User: The target is a bacterial polymerase nucleotidyl transferase domain-containing protein.

Target sequence: MDKGLRGEPVIKEFKRRIEHRFPGELVRLLMFGSHARGEATADSDIDLLAVIRSEDWRRGDDIRDIGYELEIEHGLVLSTQVMSQQQYNGRKASGSTFLANVEREGIAV

Starting nanobody, numbered sequentially along the chain: QVQLQESGGGLVQPGGSLRLSCAASGSISSLNAVGWYRQPPGKQREWVATIFKSGRLKYADSVKGRFAISRDNAKNTVYLQMNDLKPEDTAVYYCNARLLNLRSWGQGTQVTVSS

Folding the sequences together gives this model.
Amino acid sequence: MDKGLRGEPVIKEFKRRIEHRFPGELVRLLMFGSHARGEATADSDIDLLAVIRSEDWRRGDDIRDIGYELEIEHGLVLSTQVMSQQQYNGRKASGSTFLANVEREGIAV
Amino acid sequence: QVQLQESGGGLVQPGGSLRLSCAASGSISSLNAVGWYRQPPGKQREWVATIFKSGRLKYADSVKGRFAISRDNAKNTVYLQMNDLKPEDTAVYYCNARLLNLRSWGQGTQVTVSS
């Protein structure tokens, strides 16, 4: 029943809402940070990275707004970073420490 | 870091009105969302209302029809108009802002609804 993650149903709903509103937009959704490391407490943020196809920053805001609504509905914190696939690939190629950490510890969700 | 400062709290009789203000240190038009939360005595903080960057509004069921959230971009201020106040509306009211993945909270303002 409980799979050990308080946020798992909310992450699934987040993904579902993105895919419903913006079919084909979401390339990857990664959980990172304390939840991915198994170090989360009851007060820990759920750290997410959404990789999307669009280069338009307004789509990034749309994705974040879905997260804010779920925070309100469930009383938890979704810290969602959004980048395009082009930004992701470029920053990875240039040696981003952030993306190196996400790839090392992140869990595809 | 966006700094937030609430004001407008006070003591009011049941059925009365108050207008809370949340002043931001930066441009509120760039904030993704600004919301009001409240913490009643001895209870957990609960969500009240939110205004999104798009202008869309959202309210908790307990305040719909009585409270109205609005924003004045020129004054960098978000307002919560509270009408038909009830004793159960007694709480410390907090302003919250979201910018990308970041959150900021104000210090809170006390609202007391009592005879």
């Amino acid at each position: 029943m409980d799979k050990g993650l308080r946020g798992e149903p909310v992450i699934k709903e987040f993904k579902r809402r993105i895919e419903h509103r913006f079919p084909g937009e979401l390339v990857r959704l990664l959980m990172f940070g304390s939840h991915a490391r198994g170090e989360a407490t009851a007060d820990s943020d759920i750290d997410l990275l959404a990789v999307i196809r669009s280069e338009d920053w307004r789509r990034g805001d749309d994705i974040r707004d879905i997260g804010y609504e779920l925070e309100i509905e469930h009383g938890l914190v979704l810290s969602t970073q959004v980048m395009s696939q082009q930004q992701y690939n470029g920053r990875k190629a240039s040696g981003s420490t952030f993306l190196a950490n996400v790839e090392r510890e992140g869990i595809a969700v | 870091q966006v700094q937030l400062q609430e004001s407008g709290g006070g003591l009011v009789q049941p059925g009365g009105s108050l207008r809370l203000s949340c002043a931001a240190s930066g441009s509120i038009s760039s904030l993704n969302a600004v919301g009001w939360y409240r913490q009643p005595p001895g209870k957990q903080r609960e969500w009240v209302a939110t205004i999104f960057k798009s202008g869309r509004l959202k309210y908790a069921d307990s305040v719909k029809g009585r409270f109205a959230i609005s924003r004045d971009n020129a004054k960098n201020t978000v307002y919560l108009q509270m009408n038909d106040l009830k004793p159960e509306d007694t709480a410390v009211y907090y302003c919250n802002a979201r910018l990308l993945n970041l959150r900021s909270w104000g210090q809170g303002t006390q609202v007391t609804v009592s005879s």

Reply: All structures and outcomes here are computed predictions, with no binding measurements behind them.

User: What does L100I in the binder's CDR3 do?

Reply: It ranks lower than the start. Leu100 rests against target Arg64; isoleucine loses that contact, though its backbone hydrogen-bonds to target Tyr68. Binder Asn101 also leaves target Gln81. Branching nearer the backbone may fit poorly here, and leucine stays.

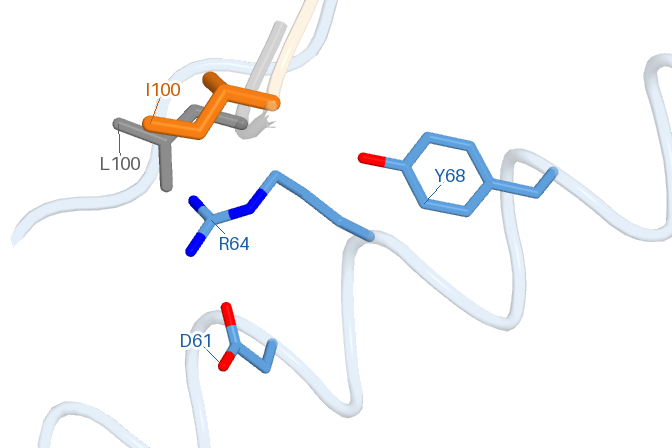
L100I near target Asp61, Arg64 and Tyr68, with the old side chain gray, the new one orange and target residues blue. Here and below, any dashes link polar atoms that lie close in one sampled model; the text goes by what most predictions agree on, which may be fewer bonds.

User: What about N32V in CDR1?

Reply: That ranks far lower. Binder Asn32 hydrogen-bonds to target Asp61, which valine's side chain cannot do, and the variant has no reliably predicted placement.

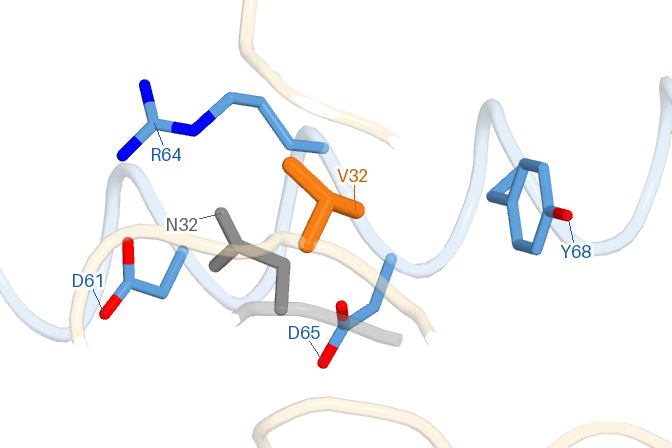
N32V beside target Asp61, Arg64, Asp65 and Tyr68.

User: And N101V in CDR3?

Reply: This ranks higher and becomes the working design. Binder Asn101 lies against target Gln81, while valine contacts Thr80 as well. A nonpolar, branched side chain seems to suit this target strand.

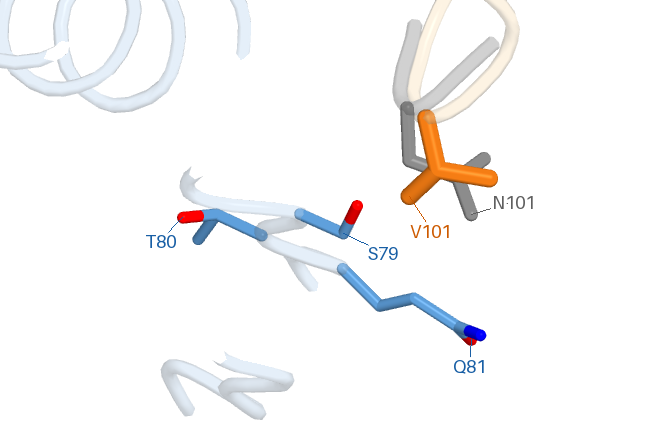
N101V with target Ser79, Thr80 and Gln81.

User: How does L57I in CDR2 fare?

Reply: The ranking is essentially unchanged, so Leu57 stays. Neither side chain makes lasting contact with the target. Binder Val101 loses its contact with target Thr80, at no evident cost.

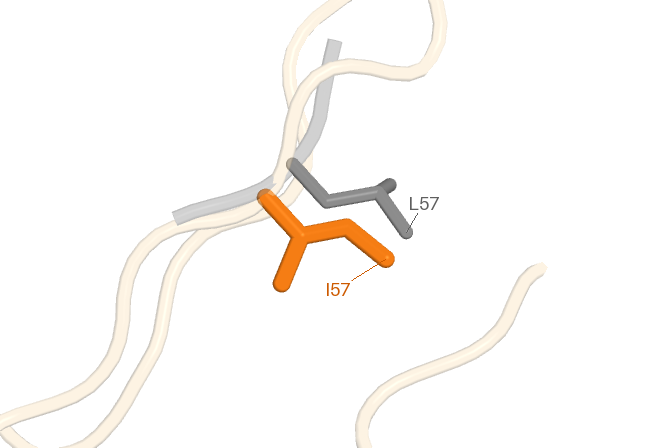
L57I, with no target residue near enough to draw.

User: What happens with N32L?

Reply: It ranks far below the working design. Binder Asn32 now lies against target Tyr68 besides bonding to Asp61. Leucine is similar in size but lacks the polar amide, and no dependable binding arrangement emerges.

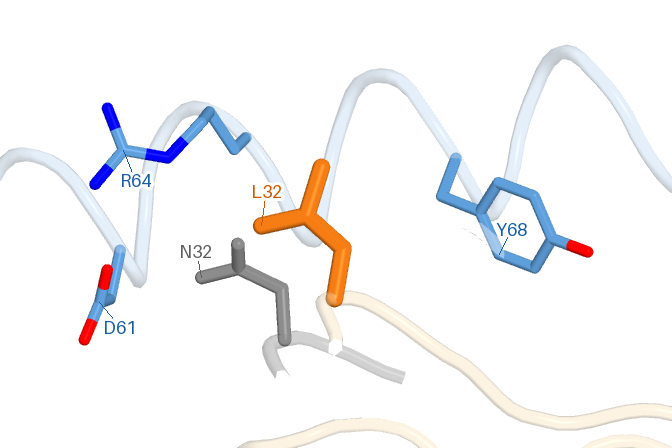
N32L near target Asp61, Arg64 and Tyr68.

User: And N32S?

Reply: Serine also ranks far lower. It only grazes target Asp65, giving up asparagine's contacts with Asp61 and Tyr68. Binder Tyr37 and Thr50 gain hydrogen bonds to Tyr68, while the Leu100 backbone loses the one it makes in the working design. Serine is polar but probably too short.

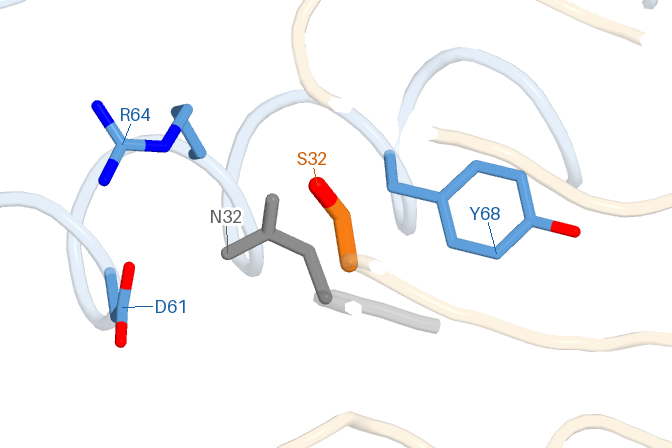
N32S alongside target Asp61, Arg64 and Tyr68.

User: What does R98Q in CDR3 do?

Reply: The variant ranks much lower. Binder Arg98 lies against target Tyr68 and forms a salt bridge with Glu71; neutral glutamine keeps only the Tyr68 contact. Binder Arg103 takes over the bridge, but apparently cannot replace a positive charge at 98.

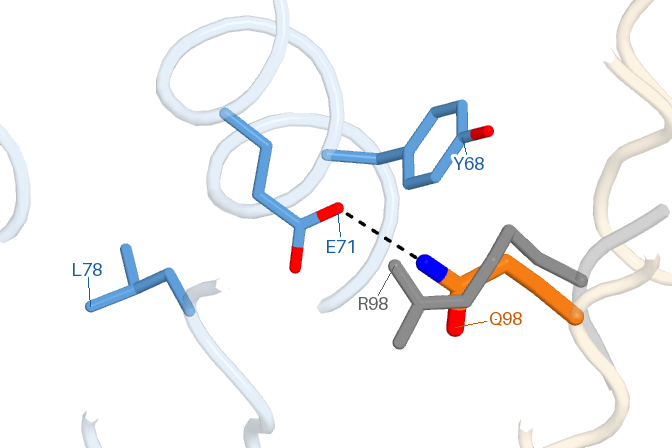
R98Q with target Tyr68, Glu71 and Leu78.

User: How about L100G?

Reply: It ranks lower. Glycine keeps the backbone hydrogen bond to target Tyr68 but has no side chain to lay against Arg64. Binder Val101 also loses target Thr80 and Gln81, so leucine may help hold the loop in place.

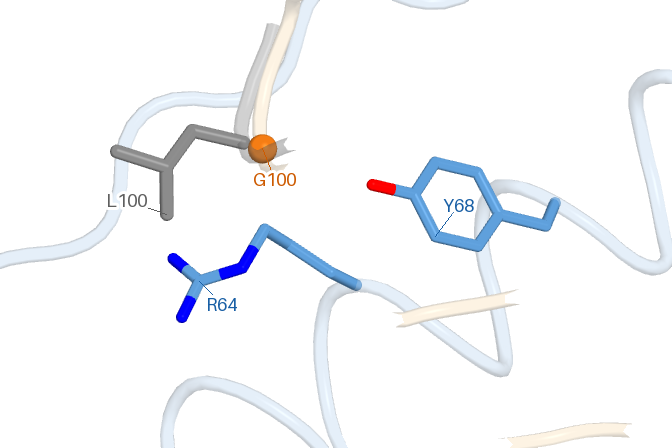
L100G near target Arg64 and Tyr68.

User: What comes of L99Y in CDR3?

Reply: Tyrosine ranks higher and joins the working design. Both the old and new side chains only brush target Tyr68, so the contacts do not explain the gain.

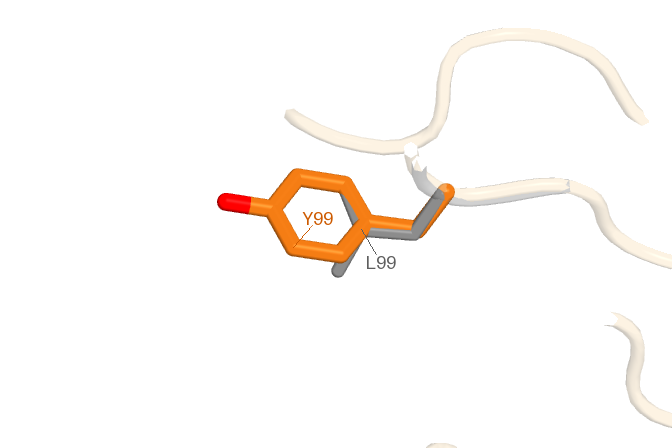
L99Y, with no target residue within drawing range.

User: And L100R?

Reply: This one ranks lower. Arginine still lies against target Arg64 but brings two positive charges together, and the backbone bond to Tyr68 disappears. Binder Asn32 loses its hold on Tyr68, now including a hydrogen bond, while Ala33, Tyr37 and Thr50 engage that residue. Repulsion may contribute to this rearrangement.

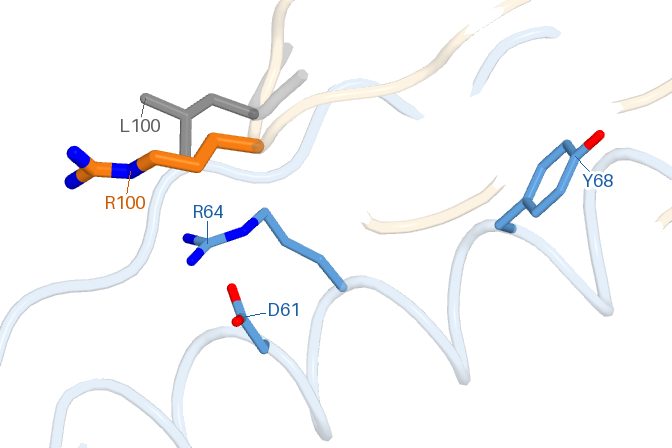
L100R beside target Asp61, Arg64 and Tyr68.

User: What does A33L in CDR1 do?

Reply: It ranks higher, and the working design takes it on. Binder Ala33 only skims target Tyr68, whereas leucine sits against it, and binder Phe52 gives up its own contact there. The larger nonpolar side chain plausibly covers the aromatic ring better.

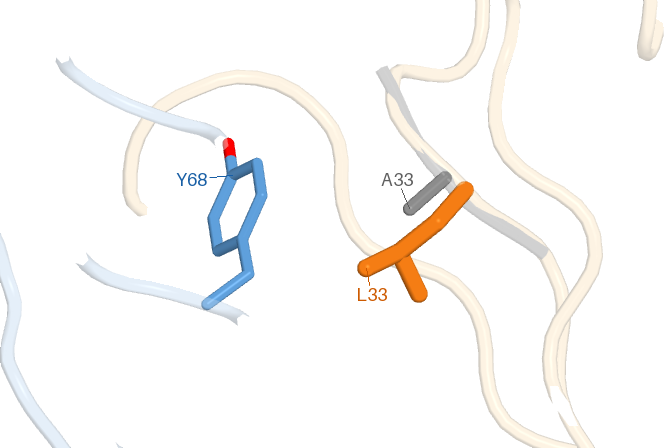
A33L next to target Tyr68.

User: How does N32G fare?

Reply: Glycine ranks far lower. Asparagine's hydrogen bonds to target Asp61 and Tyr68 vanish, and binder Leu100 loses Arg64 and Tyr68. Binder Tyr37 and Thr50 bond to Tyr68 instead, as with serine, suggesting that Asn32 helps set how the binder sits.

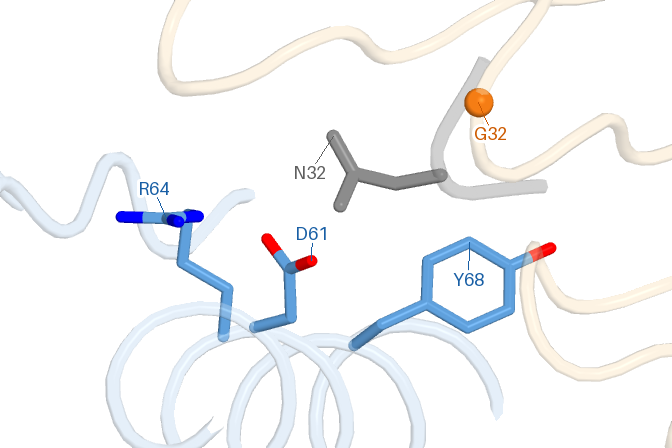
N32G with target Asp61, Arg64 and Tyr68.

User: What about L100R now that Leu33 is present?

Reply: Here it ranks about level, so Leu100 stays. Arginine again meets the like charge of target Arg64, but keeps both leucine's contact there and the backbone bond to Tyr68. Binder Val101 loses target Gln81. Leu33 may steady the interface enough to tolerate the charge.

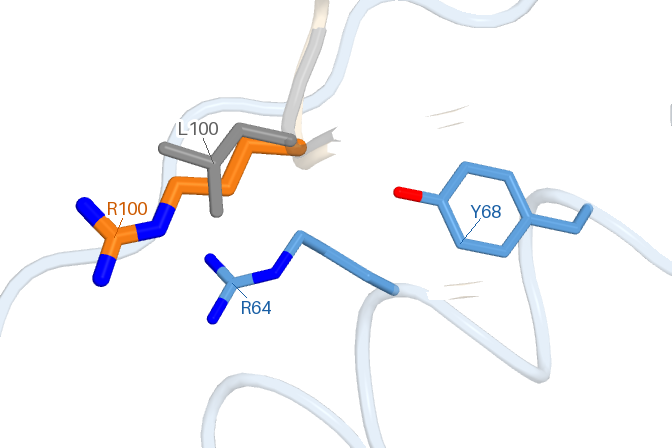
L100R near target Arg64 and Tyr68.

User: And V101I?

Reply: The two rank about the same, and valine is kept. Binder Val101 now spans target Ser79, Thr80 and Gln81, while isoleucine contacts only Ser79. Their shared nonpolar, branched character may matter more than the exact contacts.

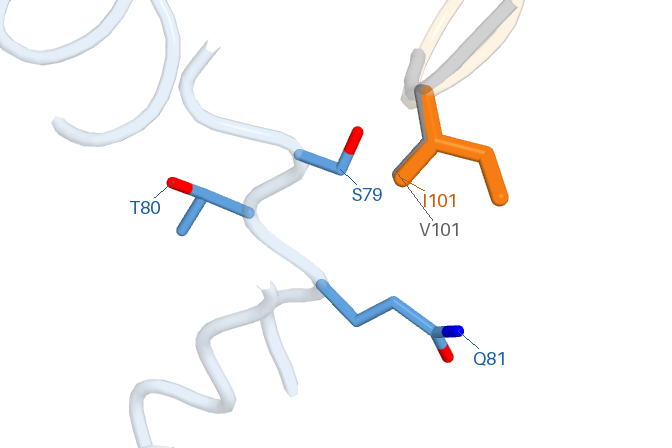
V101I alongside target Ser79, Thr80 and Gln81.

User: What happens with R98D?

Reply: It ranks far lower. The arginine that meets target Tyr68 and pairs with Glu71 becomes a short, negative side chain, which Glu71 would be expected to repel. The prediction cannot place this variant with confidence.

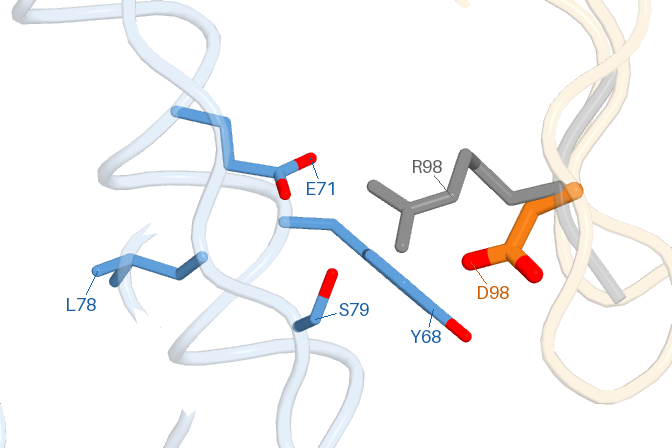
R98D laid onto the earlier design's pose, with target Tyr68, Glu71, Leu78 and Ser79.

User: How about K53Q in CDR2?

Reply: Glutamine ranks lower. Binder Lys53 forms a salt bridge with target Asp61, which the shorter, neutral side chain hardly reaches. Losing that charge pair is the likely cost.

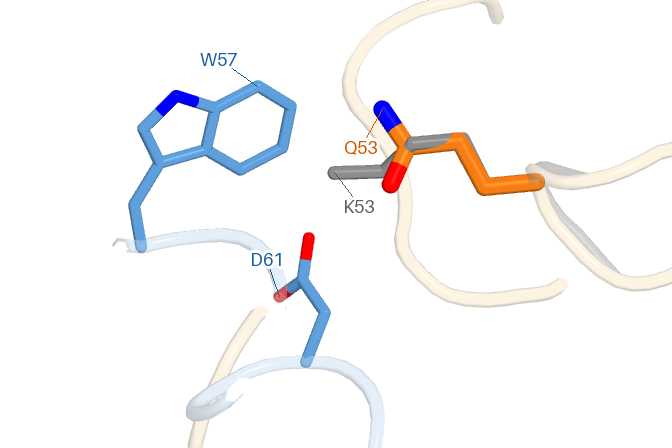
K53Q near target Trp57 and Asp61.

User: What does V101N do?

Reply: Restoring asparagine ranks lower. It hydrogen-bonds to target Ser79 and still contacts Gln81 but loses Thr80, while binder Phe52 regains target Tyr68. Since isoleucine also lacks the Thr80 contact without penalty, polarity or shape is the likelier cause.

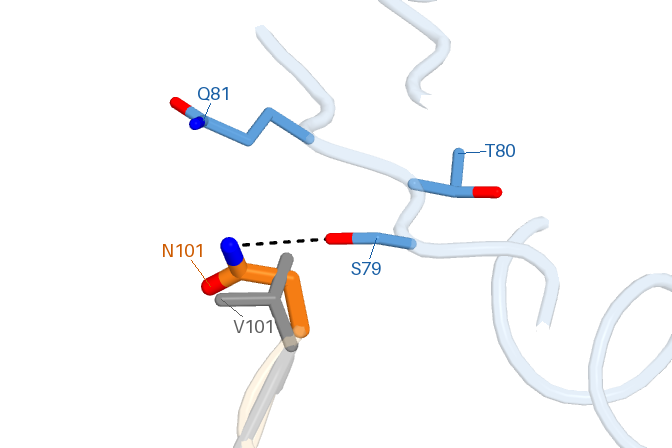
V101N with target Ser79, Thr80 and Gln81.

User: And N32D?

Reply: Aspartate ranks far lower. It keeps asparagine's contacts with target Tyr68 and gains a salt bridge with Arg64, but the hydrogen bond to Asp61 gives way to neighboring negative charges. Despite its similar shape, it lacks the amide donor that Asp61 appears to need.

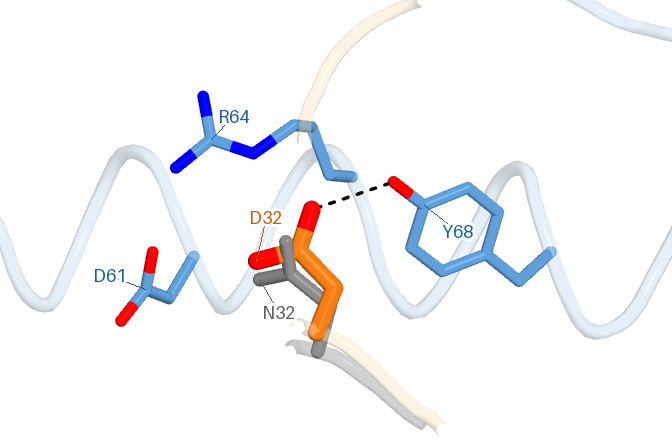
N32D beside target Asp61, Arg64 and Tyr68.

User: Which design comes out best overall?

Reply: The one carrying N101V, L99Y and A33L. It ranks far higher than the start, and its interface is predicted with confidence.

Final sequence: QVQLQESGGGLVQPGGSLRLSCAASGSISSLNLVGWYRQPPGKQREWVATIFKSGRLKYADSVKGRFAISRDNAKNTVYLQMNDLKPEDTAVYYCNARYLVLRSWGQGTQVTVSS

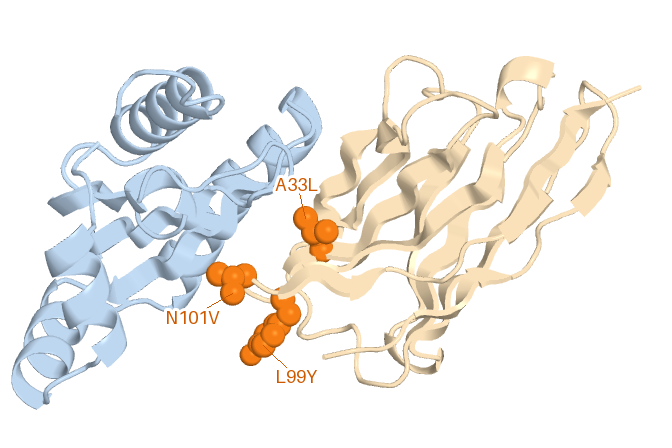
The final complex, with the target pale blue, the binder pale orange and side chains that differ from the start as orange spheres.

User: What does this target want from a binder?

Reply: The predictions favor close packing around target Tyr68, with hydrogen-bond donors and positive charges facing the acidic residues on its helical surface. Binder Asn32 bonds to Asp61 and Tyr68, and every replacement tried ranks far lower. Binder Arg98 lies against Tyr68 and pairs with Glu71, while Lys53 pairs with Asp61.

Nonpolar side chains are favored at binder positions 33, 100 and 101: leucine against Tyr68, leucine against Arg64, and valine or isoleucine at the strand around Ser79. Tyrosine is preferred to leucine at 99 for unclear reasons. Binder Trp47, Phe52, Arg56 and Arg103 meet target Ile72, Asp65, Glu69 and Val77 respectively, though no trial tests them.

The predictions argue against replacing Asn32, removing the positive charge at 53 or 98, or putting asparagine at 101. At 100, isoleucine and glycine are disfavored, and arginine is at best tolerated.